# Exploring a minibinder's interface with a DUF424 protein

The target is a DUF424 domain-containing protein from Candidatus Woesearchaeota.

Target sequence: MSFVVTRKDLPEGSILVITDKEVLGKVFVEGKKQLDLSKPFYHGEEKTIEKIKEEIKSTYILHLSGENSVSLGVELGLVDNNRIIWIQNVPHAEVVLEKWS

Starting binder sequence: MKYRVQADVVAPAKGKVIPKPIDDGNFRIYHPNGSKMLISMTIEIELPEDEVNIENIKKEVKKEAKKILKEYLGIDVTDEELKVFVVEVEPIN

Folding the sequences together gives this model.
């Protein structure tokens, strides 16, 4: 179980991108729908769950791609199961993490 | 000159609820919590080369985001209510 992680620090807030290593670099297509994990947007470094949990604390937008990455988001209470999209059996979710205020 | 722009846009939900993400192919709308919508989008814009800057790009993104919110969800928003994260800008030939 390996997670590839990259962080985008923008003036508006931080985006954290978490992708299963096994799906990184692949393109999944189903009709009009596409999940293109070959884009540079997803390139990053392998990180542990402990490091991921720490980085989530300062993250505004989270992108999750792959079964293990999306499952982690669900386990952490950040993603509802009914808010996940599936393309060729690969799950993908995007969430806003602002303290729900 | 034409550019492909990838952006995330956060907007107020205005009391609207979508039970699952909308996926059009060119954009996705997520409703991650009760107060916000997240639009993940890729658009093509045309700007003179000397007018390509972050503020003009955000203006074009906001224009498109407002159309999407109105057409698909019936939500009216102002430019000030939209938070735009410009992820990538790529010239296209």
């Amino acid at each position: 179980m390996s997670f590839v992680v990259t962080r985008k620090d923008l003036p508006e807030g931080s985006i954290l991108v978490i992708t299963d290593k096994e799906v990184l670099g692949k393109v999944f297509v189903e009709g009009k729908k596409q999940l293109d994990l070959s884009k540079p947007f997803y390139h990053g470094e392998e990180k542990t769950i402990e490091k991921i949990k720490e980085e989530i604390k300062s993250t505004y937008i989270l992108h999750l791609s792959g079964e293990n990455s999306v499952s982690l988001g669900v386990e952490l209470g950040l993603v509802d199961n009914n808010r996940i999209i599936w393309i060729q059996n690969v799950p993908h979710a995007e969430v806003v993490l602002e303290k729900w205020s | 000159m034409k550019y492909r722009v990838q952006a995330d846009v956060v907007a107020p939900a205005k009391g609207k609820v979508i039970p699952k993400p909308i996926d059009d192919g060119n954009f996705r709308i997520y409703h991650p919590n009760g107060s916000k919508m997240l639009i993940s989008m890729t658009i093509e814009i045309e700007l003179p080369e000397d007018e390509v800057n972050i503020e003009n790009i955000k203006k074009e993104v906001k224009k498109e985001a407002k159309k999407i919110l109105k057409e698909y969800l019936g939500i009216d928003v102002t430019d000030e209510e939209l938070k735009v994260f410009v992820v990538e800008v790529e010239p296209i030939n």

Every structure and effect described here comes from a computational prediction, and none has been confirmed by experiment.

## Step 1: D23N

The starting design is our first baseline. Its D23, on strand 2, rests against target K33. What happens when this acid becomes a neutral amide?

Result: The predicted effect is positive, and D23N joins the baseline. N23 stays against target K33 and adds a hydrogen bond to the backbone of target Q34, probably because an amide can donate a hydrogen where a carboxylate cannot. Binder G25 and Y30 also gain bonds to the target backbone, at K32 and H92 respectively.

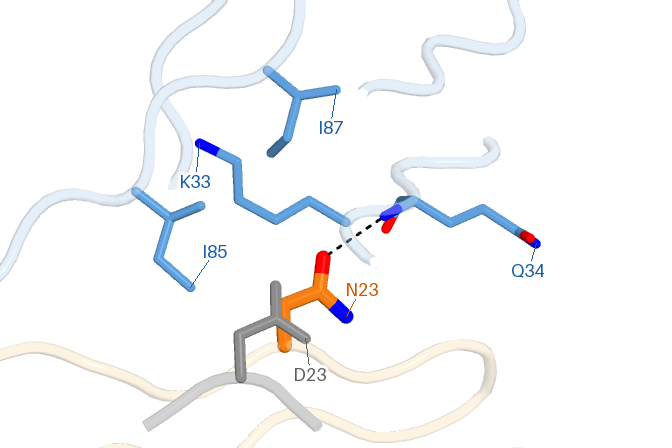
D23N with target K33, Q34, I85 and I87, showing the old side chain in gray, the new one in orange and target residues in blue. These views use one predicted model apiece and draw its polar contacts as dashes; the text counts only contacts that most of the models share.

## Step 2: A13D, L38V and E80D

Binder L38, on strand 4, lies against target I61, E94 and V96, while loop residues A13 and E80 have no lasting contact. How does a shorter valine fare alongside two aspartate swaps?

Result: The combination is predicted to destabilize the complex and is dropped. V38 no longer reaches target I61, although binder V10 now does. Lost reach is a plausible cause, but the loop swaps may contribute.

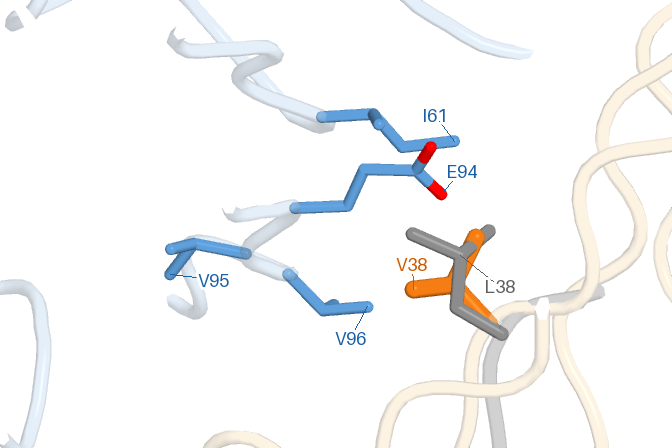
L38V with target I61, E94, V95 and V96.

## Step 3: Q6K and K58Q

Binder Q6, on strand 1, touches target F41, and K58, on helix 1, forms a salt bridge with target E12. What if they trade side chains?

Result: The predicted effect is negative, so the baseline stands. K6 still touches target F41, but Q58 offers target E12 only a hydrogen bond, and the backbone bonds from step 1 disappear. Losing the charge pair may explain part of the decline.

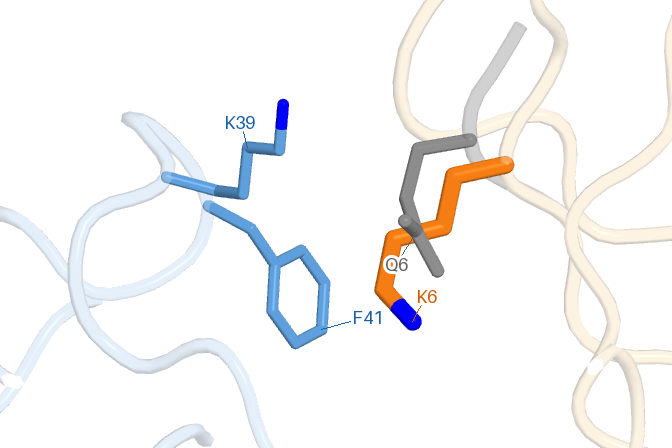
Q6K with target K39 and F41.

## Step 4: D24A

Binder D24, on strand 2, only grazes target K32. Does trimming it to alanine matter?

Result: This swap is predicted to destabilize the complex and is set aside. A24 still grazes target K32, but binder N23 loses its bond to target Q34, and binder Y30 its packing against target H92. The aspartate may help position its neighbor or attract the lysine from a distance.

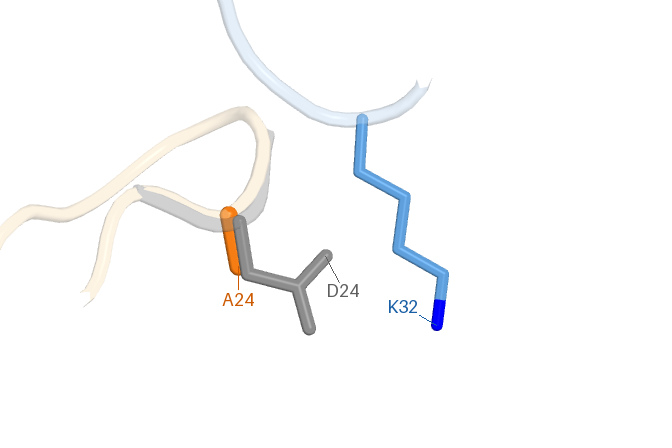
D24A beside target K32.

## Step 5: N23K

Binder N23 touches target K33 and bonds to the backbone of target Q34. What would a long, positively charged lysine do here?

Result: The predicted effect is strongly negative, and N23 stays. K23 lies against target K33 and I85, but the backbone bonds from step 1 are gone. Lysine probably has the wrong length to replace the amide, and its charge may be unwelcome beside target K32 and K33.

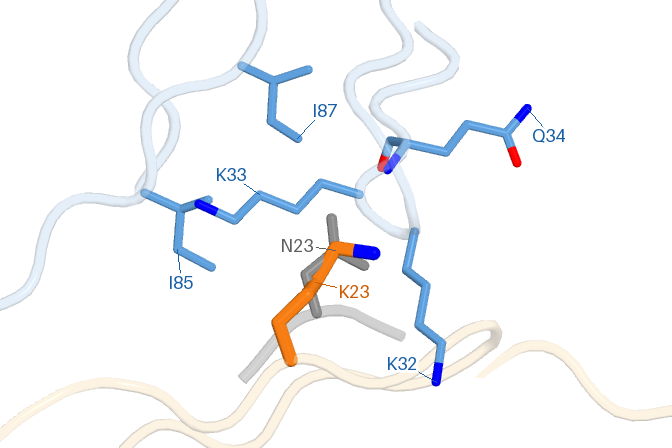
N23K with target K32, K33, Q34, I85 and I87.

## Step 6: L38I and K58E

Binder L38 contacts target I61, E94 and V96, and binder K58 pairs with target E12. What follows from moving the branch of one side chain and reversing the charge of the other?

Result: The pair is predicted to destabilize the complex greatly, and neither swap is kept. I38 retains leucine's partners, whereas E58 loses steady contact. Repulsion from target E12 would fit the milder decline with neutral glutamine in step 3, though neither step isolates position 58.

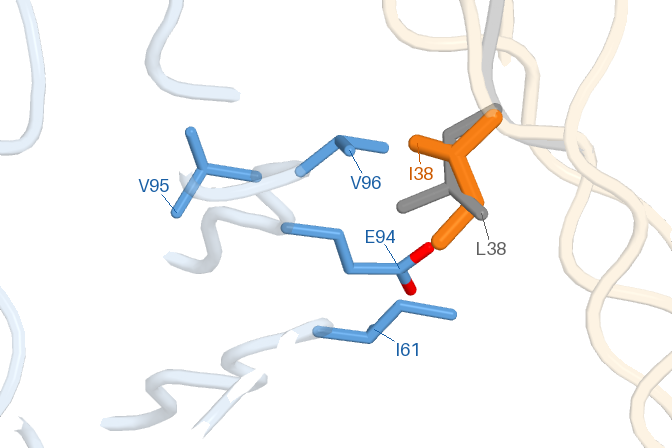
L38I with target I61, E94, V95 and V96.

## Step 7: Y30E and F85N

Binder Y30, on strand 3, covers target I85, H92, A93 and E94 and bonds to the H92 backbone. Binder F85, on strand 5, nestles among target L10, E12, G13, I15, Y60 and I61. How do smaller polar groups compare with these rings?

Result: The predicted effect is strongly negative, and both swaps are discarded. The binder can no longer be placed reliably on the target, so its new contacts are unknown. Removing rings from two largely nonpolar patches probably costs much of the buried surface, though their shares cannot be separated.

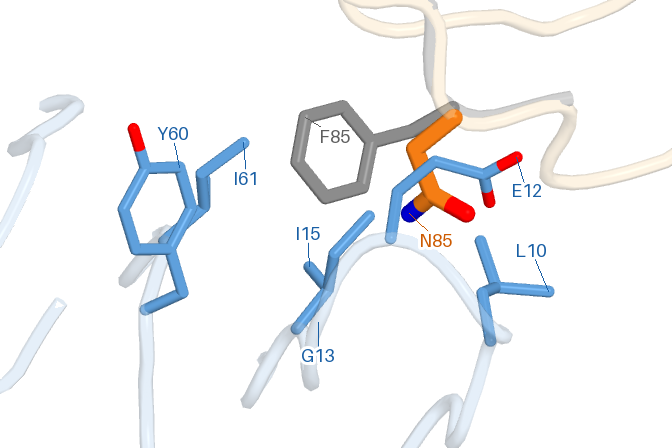
F85N, overlaid on the earlier design's pose, with target L10, E12, G13, I15, Y60 and I61.

## Step 8: N23T

Binder N23 meets target K33 and the backbone of target Q34. Threonine can also donate a hydrogen bond, so how does it compare?

Result: Threonine is predicted to destabilize the complex, leaving the baseline as it is. T23 touches target I85 in place of those partners, and binder Y30 loses its contacts with target H92. Taken with aspartate and lysine, this suggests that the site favors a donor with asparagine's particular reach.

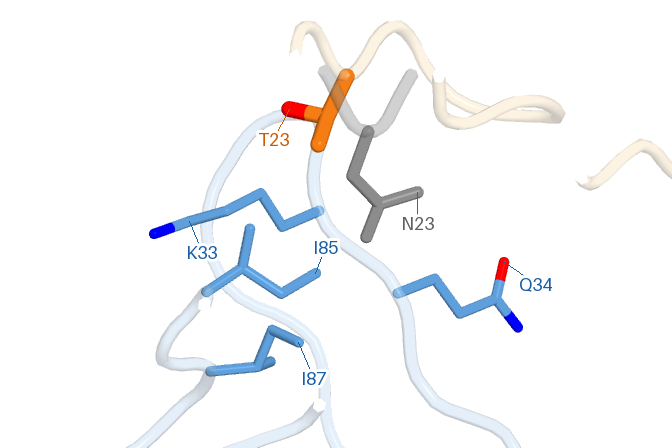
N23T with target K33, Q34, I85 and I87.

## Step 9: I18M

Binder I18, in a loop, hydrogen-bonds through its backbone to target R83. What does a flexible, unbranched methionine change?

Result: The predicted effect is negative, and the swap is dropped. M18 only brushes target R83, and binder Y30 stops packing against target H92. Since the original bond uses the backbone, the side chain may act indirectly through the loop's shape.

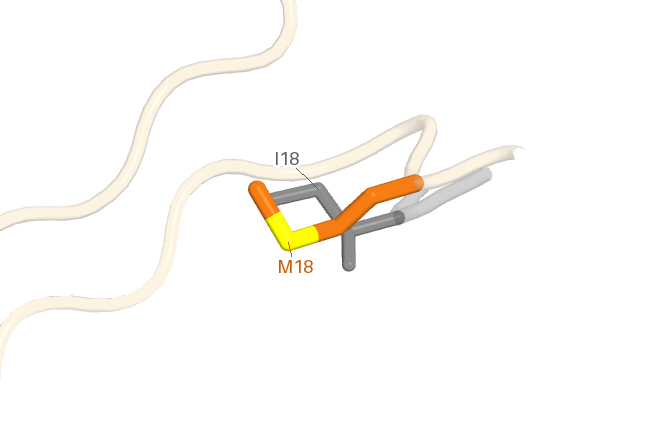
I18M, with no target residue near enough to draw.

## Step 10: L38V and K83G

Binder L38 sits against target I61, E94 and V96. Binder K83, on strand 5, lies along target E12 and bonds to its backbone. What if both are cut back?

Result: Together the swaps are predicted to destabilize the complex, so neither is retained. V38 again misses target I61, G83 has no lasting contact, and binder T42 loses a hydrogen bond to target K39. Either truncation could be responsible, and glycine may also loosen the strand.

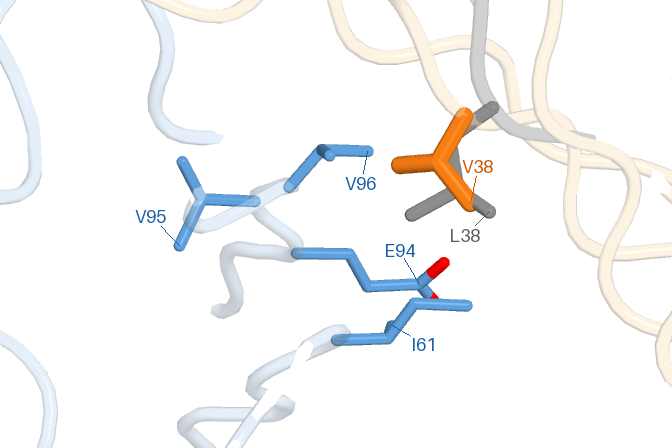
L38V among target I61, E94, V95 and V96.

## Step 11: P21A, K36M and V84D

In the binder, loop residue P21 rests on target R83 and I85, K36 on strand 4 touches target E98, and V84 on strand 5 skims target E12. What comes of replacing all three?

Result: The predicted effect is strongly negative, and the baseline holds. No dependable bound arrangement emerges, so contacts cannot explain the outcome. Aspartate may disrupt the strand, or losing proline may slacken the loop, but no swap is tested alone.

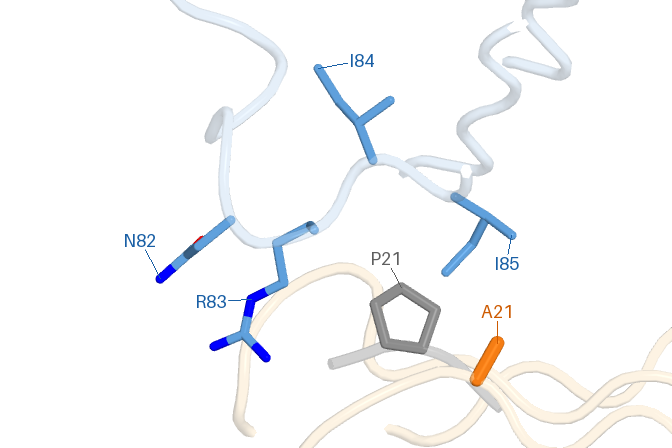
P21A with target N82, R83, I84 and I85.

## Step 12: V10T, N33D and F85M

Binder V10, on strand 1, lightly touches target Y60, I61 and V96, as binder loop residue N33 does target V96 and E98. Binder F85 fills the patch that includes target L10, I15, Y60 and I61. How do a hydroxyl, an acid and a flexible nonpolar chain fare?

Result: This set is predicted to destabilize the complex and is left behind. T10 gains a hydrogen bond to target Y60, D33 has no steady partner, and M85 keeps the ring's contacts except target I61. Methionine may fill the patch less fully, although the other swaps cloud that reading.

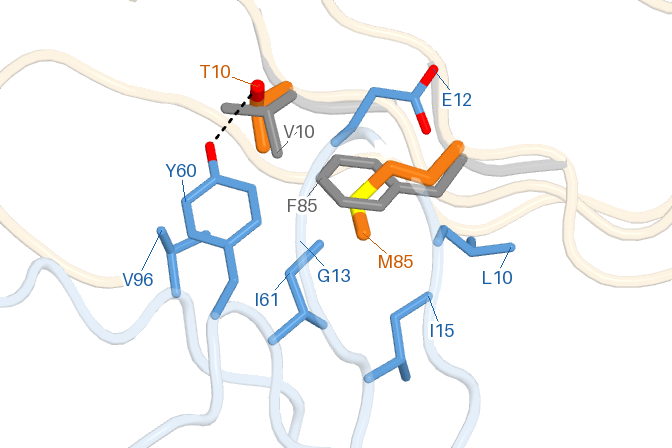
F85M and V10T with target L10, E12, G13, I15, Y60, I61 and V96.

## Step 13: N26E, Y30F and P32Q

Binder loop residue N26 just reaches target Q34. On binder strand 3, Y30 covers target I85 and H92 through E94, bonding to the H92 backbone, while P32 lies on target V95 and V96. What happens on adding a charge, removing a hydroxyl and replacing the proline?

Result: The predicted effect is positive, and all three swaps enter the baseline. E26 hydrogen-bonds to target Q34 and forms a salt bridge with target K39. F30 gives up target H92 but reaches target R83, and Q32 keeps proline's partners while bonding to the backbone of target V96. New polar contacts on top of preserved packing probably help, though no single swap can take the credit.

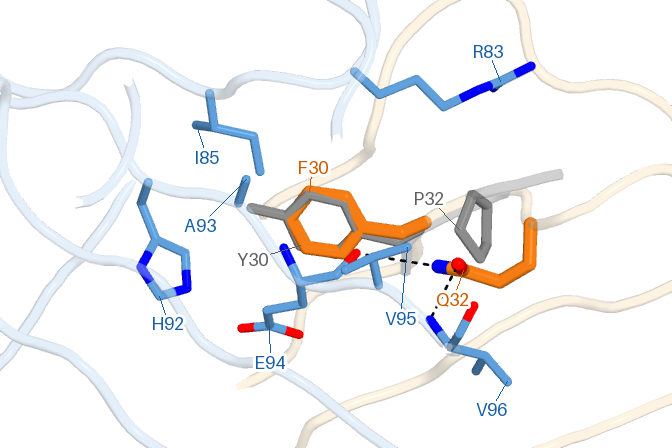
Y30F and P32Q with target R83, I85, H92, A93, E94, V95 and V96.

## Step 14: I18L and S35D

In this baseline, binder loop residues I18 and S35 have no persistent target contact. Do swaps there make a difference?

Result: The pair is predicted to stabilize the complex and is carried forward. Neither new residue engages the target steadily. Binder F30 gains packing against target H92, while binder K36 loses its packing and salt bridge with target E98. These contacts do not readily explain the gain.

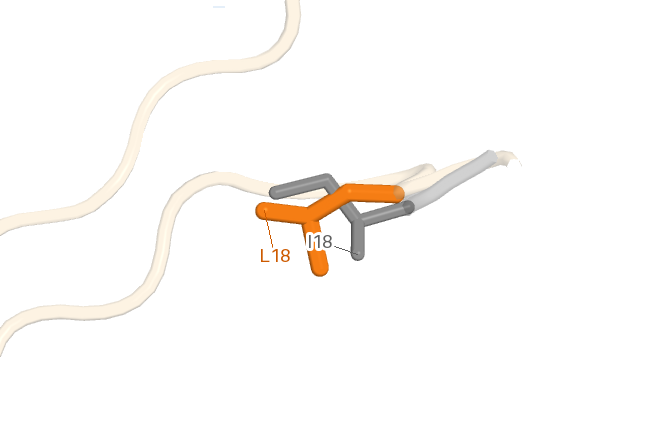
I18L, with no target residue within drawing range.

## Step 15: T42I

Binder T42, on strand 4, hydrogen-bonds to target K39. What if a nonpolar side chain takes its place?

Result: The predicted effect is about neutral, and T42 remains. I42 packs against target K39, while binder E26 loses its salt bridge and binder R28 some contact with target I85 and H92. Packing along the lysine's carbon chain may offset those losses.

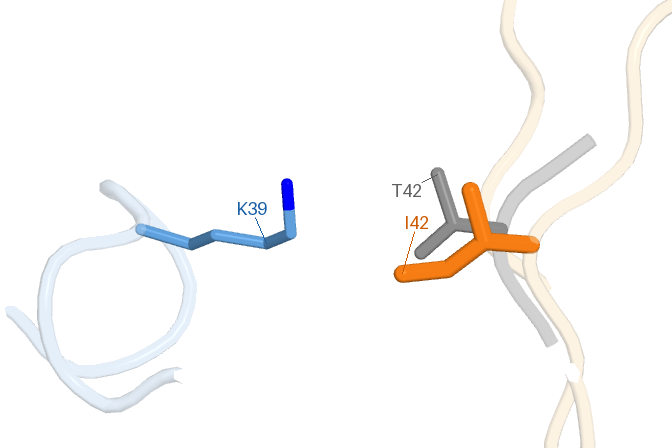
T42I beside target K39.

## Step 16: S40A

Binder S40, also on strand 4, hydrogen-bonds to target E94. What is the effect of removing just its hydroxyl?

Result: Alanine is predicted to destabilize the complex, so serine stays. A40 scarcely reaches target E94. Binder N23 and R28 lose their bonds to target Q34, and binder E26 its salt bridge, although binder D24 gains one with target K32. The hydroxyl probably helps align the surrounding polar network.

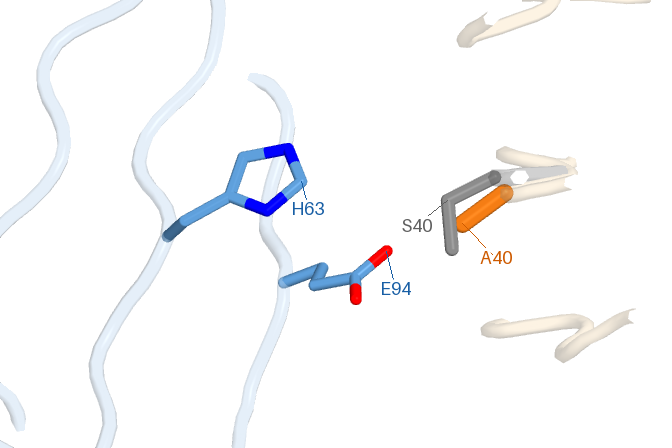
S40A with target H63 and E94.

## Step 17: D8N, D24N and N33S

Binder D8, on strand 1, touches target I61 and bonds to target H63, close to the like charge of target E94. Binder D24 now rests on target K32, and binder N33 bonds to target R83. What follows from neutralizing both acids and shortening the asparagine?

Result: Predicted stability is essentially unchanged, and the baseline is kept. N8 still bonds to target H63 without the charge conflict, but N24 only grazes target K32 and S33 has no steady partner. Binder N23's hydrogen bond and E26's salt bridge also vanish, while binder V10 and L18 gain contacts. Gains and losses may cancel.

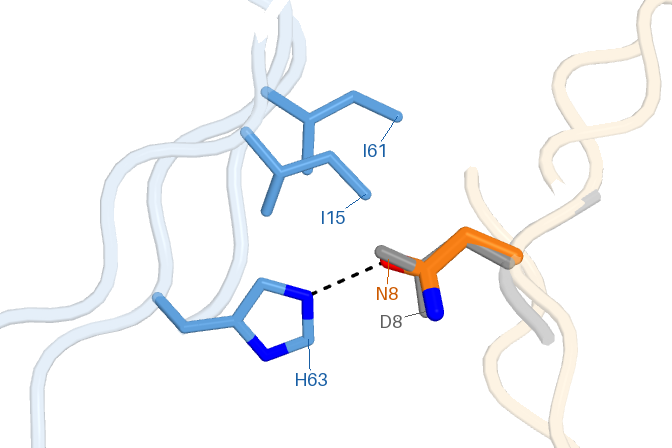
D8N with target I15, I61 and H63.

## Step 18: K83R

Binder K83 lies against target E12 and Y60 and bonds to the E12 backbone. How does arginine, with the same charge on a broader tip, compare?

Result: The predicted effect is roughly neutral, so K83 stays. R83 preserves those contacts and adds a hydrogen bond to target Y60, which may gain little over bonding to water.

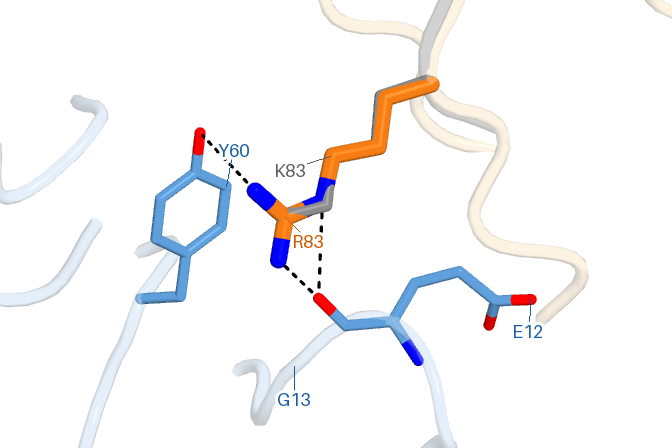
K83R with target E12, G13 and Y60.

## What this target wants from a binder

The best design is the baseline from step 14, carrying I18L, D23N, N26E, Y30F, P32Q and S35D. Its interface is confidently modelled, and the predicted effect relative to the start is strongly positive.

Final binder sequence: MKYRVQADVVAPAKGKVLPKPINDGEFRIFHQNGDKMLISMTIEIELPEDEVNIENIKKEVKKEAKKILKEYLGIDVTDEELKVFVVEVEPIN

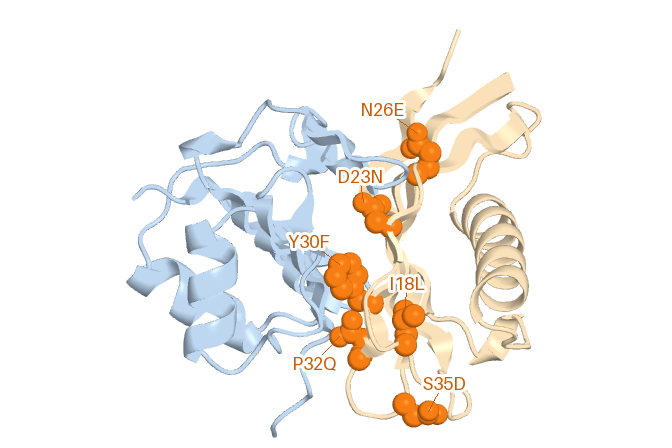
The whole final complex, with the target in pale blue, the binder in pale orange and side chains that differ from the start as orange spheres.

The predictions favor substantial nonpolar side chains at the main packing sites. Binder F85 covers target L10, I15, Y60 and I61, binder F30 spans target R83, I85 and H92 through E94, and binder L38 bridges target I61 and E94 through V96. Binder P21 adds packing against target R83 and I85. The evidence for all these positions comes from combined swaps.

Around them, the predictions favor well-placed polar groups. Single swaps support binder N23 facing the backbone of target Q34, binder S40 facing target E94, and binder D24 near target K32. Combined swaps suggest a positive charge at binder position 58 for target E12, an acid at 26 for target K39, and glutamine at 32 for the backbone of target V96. Binder position 83 accepts lysine or arginine, and 42 accepts threonine or isoleucine.

The predictions disfavor aspartate, threonine and especially lysine at binder position 23, alanine at 24 or 40, and methionine at 18. With less certainty about individual causes, they also argue against an acid at 58 or 84, glycine at 83, valine at 38, and small polar replacements for the rings at 30 and 85.